Student: Which surface of the target does this antibody Fv cover? The target is sporulation protein YqfC from Oscillospiraceae.

Target sequence: MNRRRPAGKKAEKKPFRLLVDTQKLAQSAHLTDSRIEILGNTEAVVEGCKGVLEYDENVIVLNLGKMSVKFEGEDLSLKCMNDSDAVVEGVFVSIEYLR

Starting heavy and light variable domains: VH: EVKLEESGGGLVQPGGSMKLSCAASGFDFNALPFDWVRQSPEKGLEWVAEIRGKSSSYAIHYAESVKGRFTVSRDDSKSSVYLQMNSLRAEDTGIYYCSGLNFDYWGQGTLVTVSA VL: QVVLTQSPGIMSASPGEKVTITCSASSSDGYMYWFQQKPGTSPKLWIYSTSNLMSGVPARFRGSGSGTSYSLTISRMEAEDAATYYCQQKYDNYYTFGGGTKLEIK

Backbone model:
Amino acid sequence: MNRRRPAGKKAEKKPFRLLVDTQKLAQSAHLTDSRIEILGNTEAVVEGCKGVLEYDENVIVLNLGKMSVKFEGEDLSLKCMNDSDAVVEGVFVSIEYLR
Amino acid sequence: EVKLEESGGGLVQPGGSMKLSCAASGFDFNALPFDWVRQSPEKGLEWVAEIRGKSSSYAIHYAESVKGRFTVSRDDSKSSVYLQMNSLRAEDTGIYYCSGLNFDYWGQGTLVTVSA
Amino acid sequence: QVVLTQSPGIMSASPGEKVTITCSASSSDGYMYWFQQKPGTSPKLWIYSTSNLMSGVPARFRGSGSGTSYSLTISRMEAEDAATYYCQQKYDNYYTFGGGTKLEIK
Repeated sequence: MNRRRPAGKKAEKKPFRLLVDTQKLAQSAHLTDSRIEILGNTEAVVEGCKGVLEYDENVIVLNLGKMSVKFEGEDLSLKCMNDSDAVVEGVFVSIEYLR
Repeated sequence: EVKLEESGGGLVQPGGSMKLSCAASGFDFNALPFDWVRQSPEKGLEWVAEIRGKSSSYAIHYAESVKGRFTVSRDDSKSSVYLQMNSLRAEDTGIYYCSGLNFDYWGQGTLVTVSA
Repeated sequence: QVVLTQSPGIMSASPGEKVTITCSASSSDGYMYWFQQKPGTSPKLWIYSTSNLMSGVPARFRGSGSGTSYSLTISRMEAEDAATYYCQQKYDNYYTFGGGTKLEIK
């Protein structure tokens, strides 16, 4: 099994690179109302989400207001969203904080 | 409040044409894919078409049953998605739903009846 | 092309009974999605990625399975659970729904 990844496939074992700036997110919380909670490399809860800038199975970019967060990986999808929260699922390769 | 609202359904004769609209509000869906799903008593839920967002170059996919007859499109400036249906057949009768965000949001549906 | 076969097509359950609805996929190994629909309303995504409950779905619901065999289970039937349930899979760039299971309360 290699690069063909229909939605619904179980995650393959891949090198994991987690890029999370918790200091920057904490500082932004006193300036904005955003927060990211990450469970392993397969699930993230993003609070303070203002919208979706990019969306496909390999890349999701969420607008947090003054900043954005980029998820890269495989089988990525948004599973739950309300006015301010989003749940990202998949196999994360990187999570990047963007200006 | 997130809302999807379909319109444009009605009665049409076989071989006729009809255009459905779906207006999105309450959230910026411009990056997101949109799907059309129809429902009939005979077939239940049946996926019809998907149009993806700008970052996916607005890629479009159709169910085999409608390929060549239906055209999906979107206008991000109006937060709207459209389904142009041509060469309609009786089996196209059903309630047509617009769906967004991995089928998490659904409109109320609009009824399309194809009958002589 | 994936074909999803749901079983049973219709069933009844008394309050408190365990309910199991099955969905067989014609191709192997993927994630299954489940939708609940009540008369006169739009479908609601109920279970995603085989086993994860959508927000607001009661804990009595469970999704499970792998390969070609998947199920939705209700540990104790409640009157509000009466609905039609559809399974769904994405394969490549196409989506397929099962034929549905109508669950009625006795």

Tutor: Mostly a set of strands and their adjoining loops. Numbering sequentially along each chain, the heavy chain covers target G51 to E57 and reaches L78 and M81. The light chain meets target K79, E89 and the basic N-terminal stretch. Every structure and effect on binding here is a computed estimate, not a measurement. Each mutant is compared with the template, meaning the best design so far.

Student: Is binding gained or reduced with heavy P33W?

Tutor: Neither; it is predicted to be about unchanged. This CDR-H1 proline rests against target Y55. Tryptophan keeps that contact, hydrogen-bonds to the Y55 backbone and reaches target D56. However, heavy L32 loses its hold on Y55, and heavy E1 comes near the similarly charged target D83. The gains and losses may cancel, and the template keeps proline.

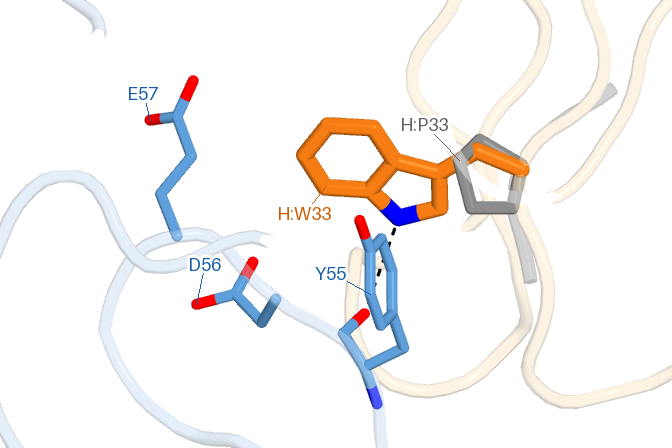
Heavy P33W beside target Y55, D56 and E57, with the old side chain gray, the new one orange and target residues blue. Here and below, any dashes link polar atoms that lie close in one sampled model; the text counts only contacts that most of the models share.

Student: Will heavy N102Y let the binder engage the target more strongly?

Tutor: No, less strongly, the prediction says. In CDR-H3, asparagine hydrogen-bonds to target Y55 and the backbone of target L78. With tyrosine, the complex has no reliable arrangement. A bulky ring may not fit where a compact polar group links those strands, so asparagine stays.

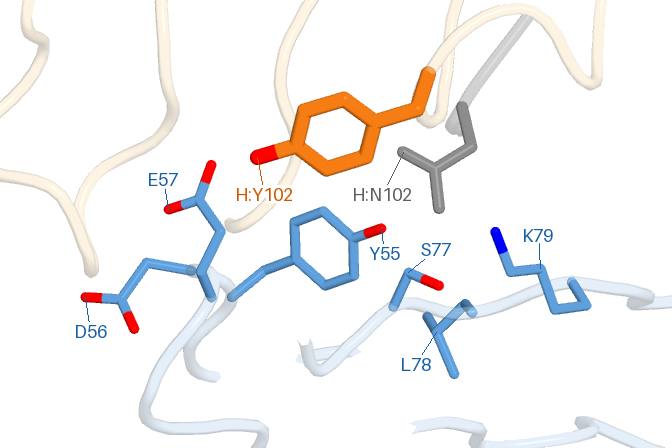
Heavy N102Y laid onto the earlier design's pose, with target Y55, L78 and K79.

Student: Would heavy A31G disrupt binding to the target?

Tutor: Yes, modelled binding suffers. This CDR-H1 alanine sits against target V52, L53 and E54, whereas the glycine mutant cannot be placed with confidence. Glycine removes the methyl group and frees the backbone, and either could unsettle the loop. We keep alanine.

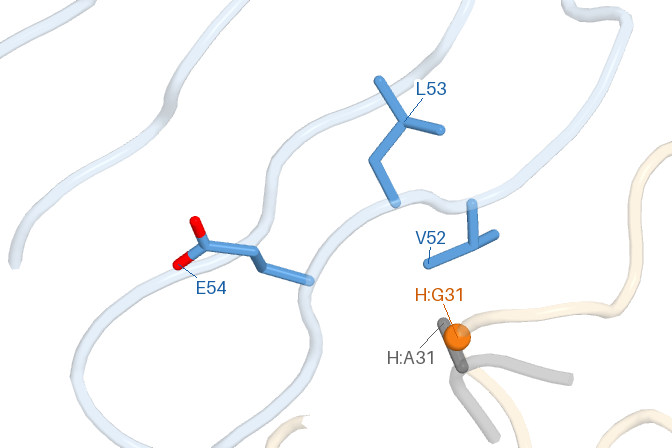
Heavy A31G with target V52, L53 and E54.

Student: Does binding rise after heavy R52K?

Tutor: No, it stays roughly flat in the prediction. The CDR-H2 arginine forms a salt bridge with target E57. The shorter lysine only grazes E57, and the binder shifts position. That suggests the bridge contributes little, perhaps because exposed charges are already well served by water. The template is unchanged.

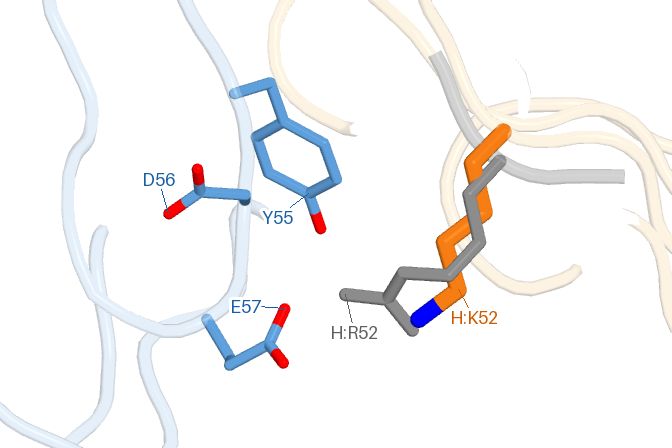
Heavy R52K near target Y55, D56 and E57.

Student: How would binding shift if the binder took on light D29V?

Tutor: It would likely weaken. This CDR-L1 aspartate just brushes target K9 and K10, yet valine leaves the binding mode uncertain. Such faint contacts explain little, though losing attraction to those lysines or altering the loop's shape could matter. Aspartate is retained.

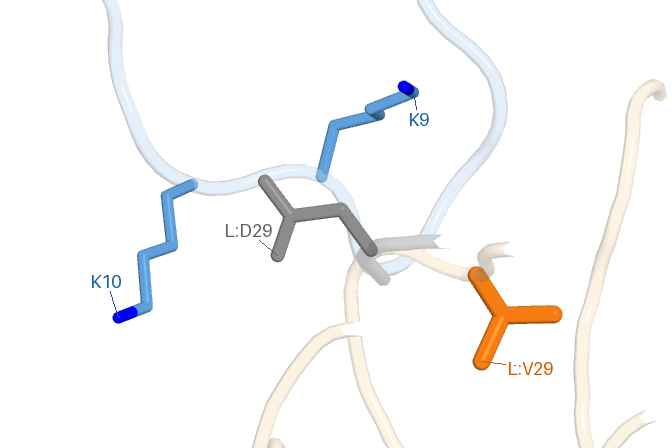
Light D29V laid onto the earlier design's pose, with target K9 and K10.

Student: With heavy A31V, is binding tightened or loosened?

Tutor: Tightened, by the look of the prediction. Valine touches the same target residues as alanine, V52, L53 and E54, while the binder settles somewhat differently. Since glycine does worse than alanine and valine better, I infer that this spot rewards a little more nonpolar bulk against the strand. This mutant becomes the template.

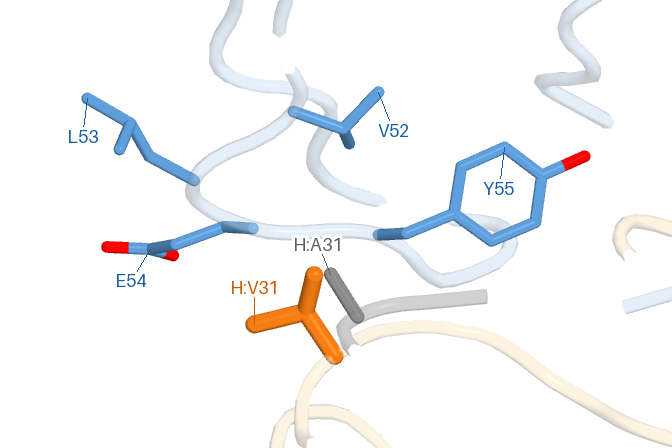
Heavy A31V against target V52, L53, E54 and Y55.

Student: Is binding gained or reduced with light Y33R?

Tutor: Greatly reduced, according to the model. In the current template this CDR-L1 tyrosine makes only glancing contact with target K79, and the arginine mutant finds no dependable pose. A positive charge near lysine could be unwelcome, but losing the ring might matter as much. The substitution is dropped.

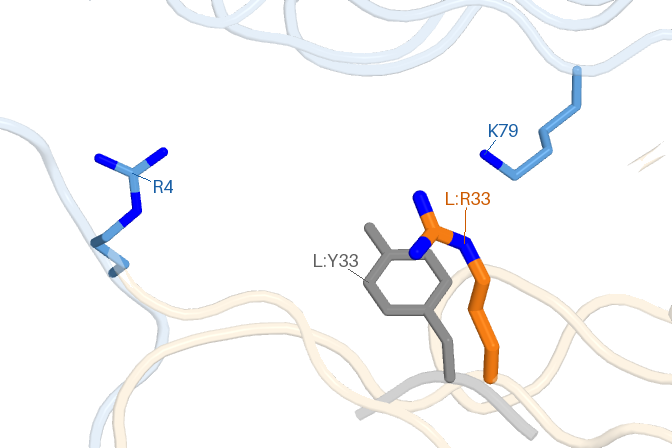
Light Y33R with target R4 and K79.

Student: Will light Y33L let the binder engage the target more strongly?

Tutor: No, it is expected to engage far less strongly, again without a trustworthy pose. Leucine is neutral, so charge cannot explain both results. The tyrosine's slight contact with target K79 hardly explains them either; perhaps its ring supports the surrounding binder loops. Tyrosine stays.

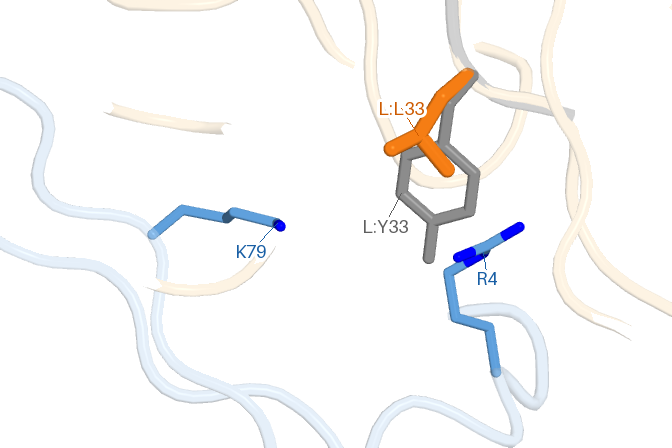
Light Y33L laid onto the earlier design's pose, with target R4 and K79.

Student: Would light S55D disrupt binding to the target?

Tutor: No, predicted binding looks undisturbed. This CDR-L2 serine lies against target M81. Aspartate preserves that contact and adds a hydrogen bond to target N82. The new bond may only repay the cost of stripping water from the carboxylate, and the template keeps serine.

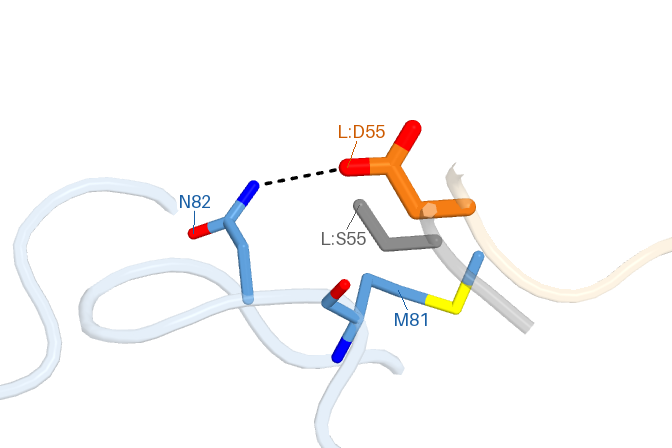
Light S55D beside target M81 and N82.

Student: Does binding rise after light Y31R?

Tutor: Yes, it is predicted to rise. This CDR-L1 tyrosine only skims target A7 and K9. Arginine instead forms a salt bridge with target E89 and a hydrogen bond to the backbone of target D75. As the pose adjusts, light Y33 gains a hydrogen bond to E89, light Y48 moves from E89 to target V87, and heavy S55 loses its bond to the target Y55 backbone. A long, positive side chain seems well matched to this acidic patch. The new template carries both heavy A31V and light Y31R.

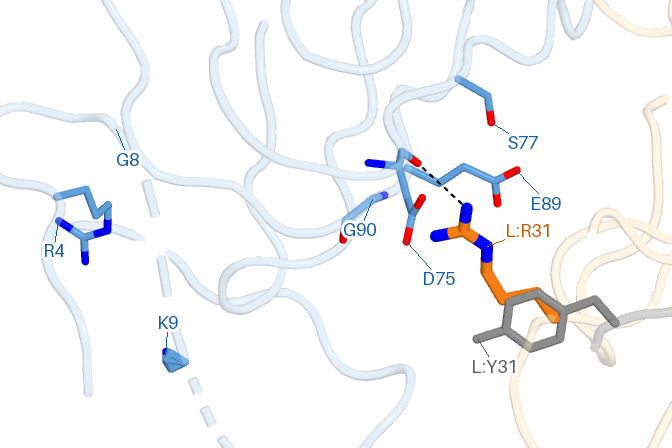
Light Y31R with target K9, D75, S77 and E89.

Student: How would binding shift if the binder took on heavy S56H?

Tutor: It would likely weaken sharply. The CDR-H2 serine lightly touches target Y55 and D56, and with histidine no convincing complex emerges. The ring may be too large for this position, although that is only an inference. Serine remains.

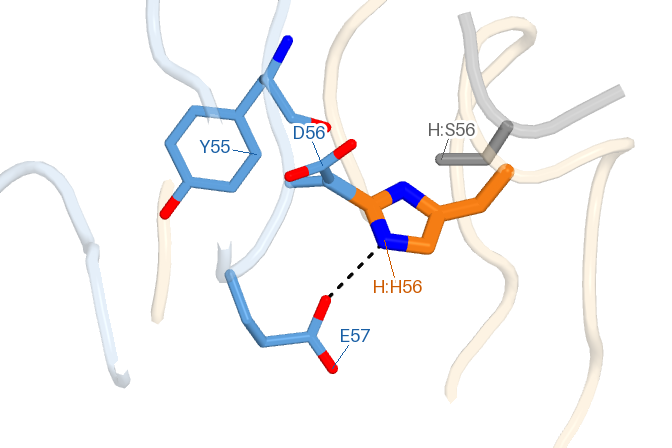
Heavy S56H near target Y55, D56 and E57.

Student: With light R31G, is binding tightened or loosened?

Tutor: Much loosened, by the look of the model. Arginine's bonds to target D75 and E89 vanish, and glycine makes no lasting contact. Heavy D104 also loses its salt bridge to target K79, and heavy Y105 leaves target C80. Heavy S55 and light Y48 recover their earlier contacts, apparently without compensating. Arginine seems to steady the interface beyond its own partners, and it stays.

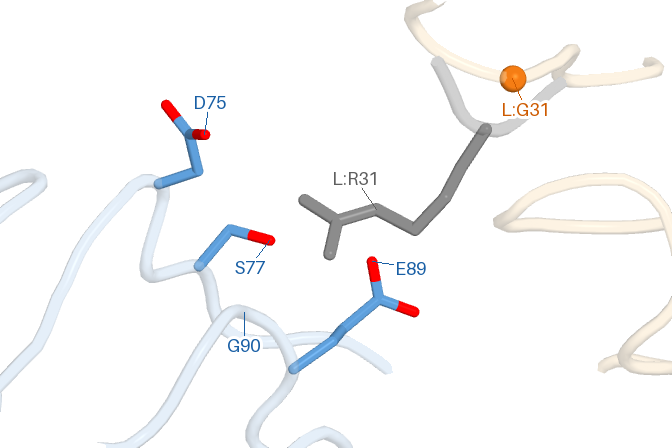
Light R31G with target D75, S77, E89 and G90.

Student: Is binding gained or reduced with heavy S56N?

Tutor: Reduced, in the prediction. Where serine only brushes target Y55 and D56, asparagine presses against D56 and hydrogen-bonds to it, and heavy S55 regains its bond to the Y55 backbone. These added contacts do not explain the decline. Taken with histidine, the result hints that this position prefers a small residue, so we keep serine.

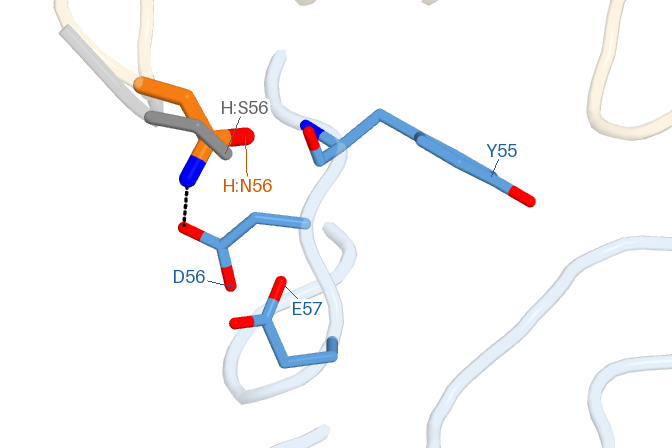
Heavy S56N beside target Y55, D56 and E57.

Student: Will heavy V31G let the binder engage the target more strongly?

Tutor: No, far less strongly, as modelled. Valine now nestles against target V52 and L53, and with glycine the binder's placement becomes doubtful. This agrees with the earlier substitutions here: the loop probably needs a nonpolar side chain to seat it on the strand. Valine is kept.

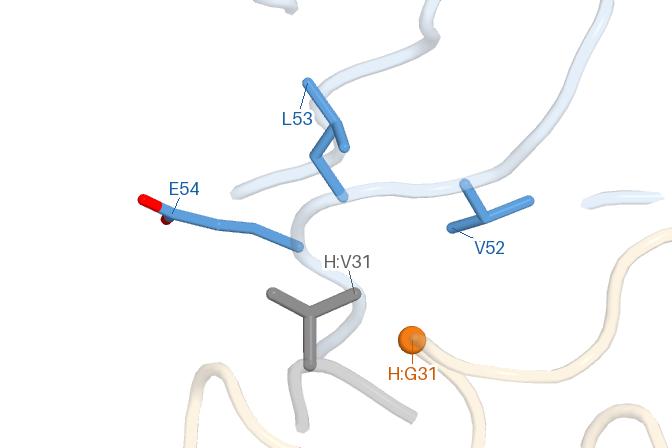
Heavy V31G with target V52, L53 and E54.

Student: Would heavy N102E disrupt binding to the target?

Tutor: No, it greatly enhances predicted binding. Like asparagine in the template, glutamate hydrogen-bonds to target Y55 and uses its backbone to bond to target K79. The contacts that change are in CDR-H2: heavy S55 and S56 bond to the Y55 backbone, S56 also bonds to target D56, and heavy R52 loses its salt bridge to target E57. A slender carboxylate may accept the Y55 hydroxyl's hydrogen bond better than an amide, without tyrosine's bulk, but the contacts do not fully explain so large a gain. This mutant becomes the template.

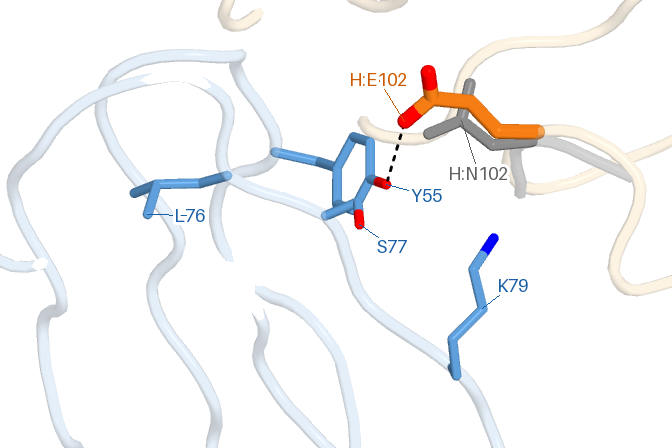
Heavy N102E with target Y55, L76, S77 and K79.

Student: Which design is best overall?

Tutor: The one combining heavy A31V, light Y31R and heavy N102E. Its interface is confidently modelled, and it is predicted to bind far better than the starting design.

Final sequences: VH: EVKLEESGGGLVQPGGSMKLSCAASGFDFNVLPFDWVRQSPEKGLEWVAEIRGKSSSYAIHYAESVKGRFTVSRDDSKSSVYLQMNSLRAEDTGIYYCSGLEFDYWGQGTLVTVSA VL: QVVLTQSPGIMSASPGEKVTITCSASSSDGRMYWFQQKPGTSPKLWIYSTSNLMSGVPARFRGSGSGTSYSLTISRMEAEDAATYYCQQKYDNYYTFGGGTKLEIK

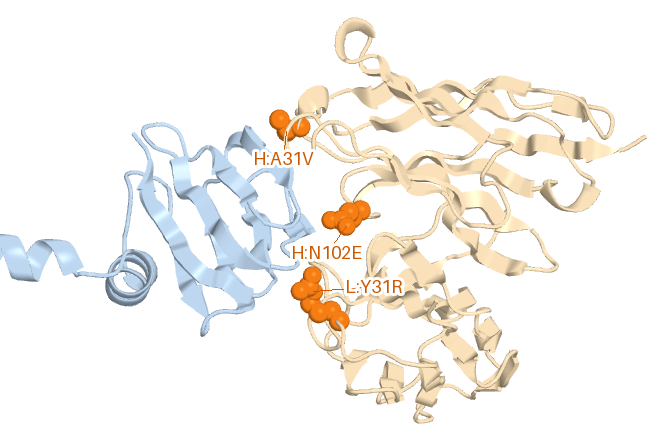
The whole final complex, with the target pale blue, the binder pale orange and the side chains that differ from the start as orange spheres.

Student: What does this target want from a binder?

Tutor: The predictions favor a compact nonpolar residue at heavy 31, with valine the best tried, against target V52 and L53. Around target Y55 they favor glutamate at heavy 102 as a hydrogen-bond acceptor and a small serine at heavy 56, while heavy L32, P33 and L101 supply nonpolar packing. At light 31 they favor arginine, which pairs with target D75 and E89 in the final model. Light 33 is best left as tyrosine, lying against target K79 and E89, and heavy D104 offers K79 an opposite charge.

They argue against glycine at position 31 of either chain, tyrosine at heavy 102, histidine or asparagine at heavy 56, arginine or leucine at light 33, and valine at light 29. The substitutions tried at heavy 33, heavy 52 and light 55 make little difference. An extra hydrogen bond does not guarantee better predicted binding here, and a residue with little target contact is not necessarily free to change.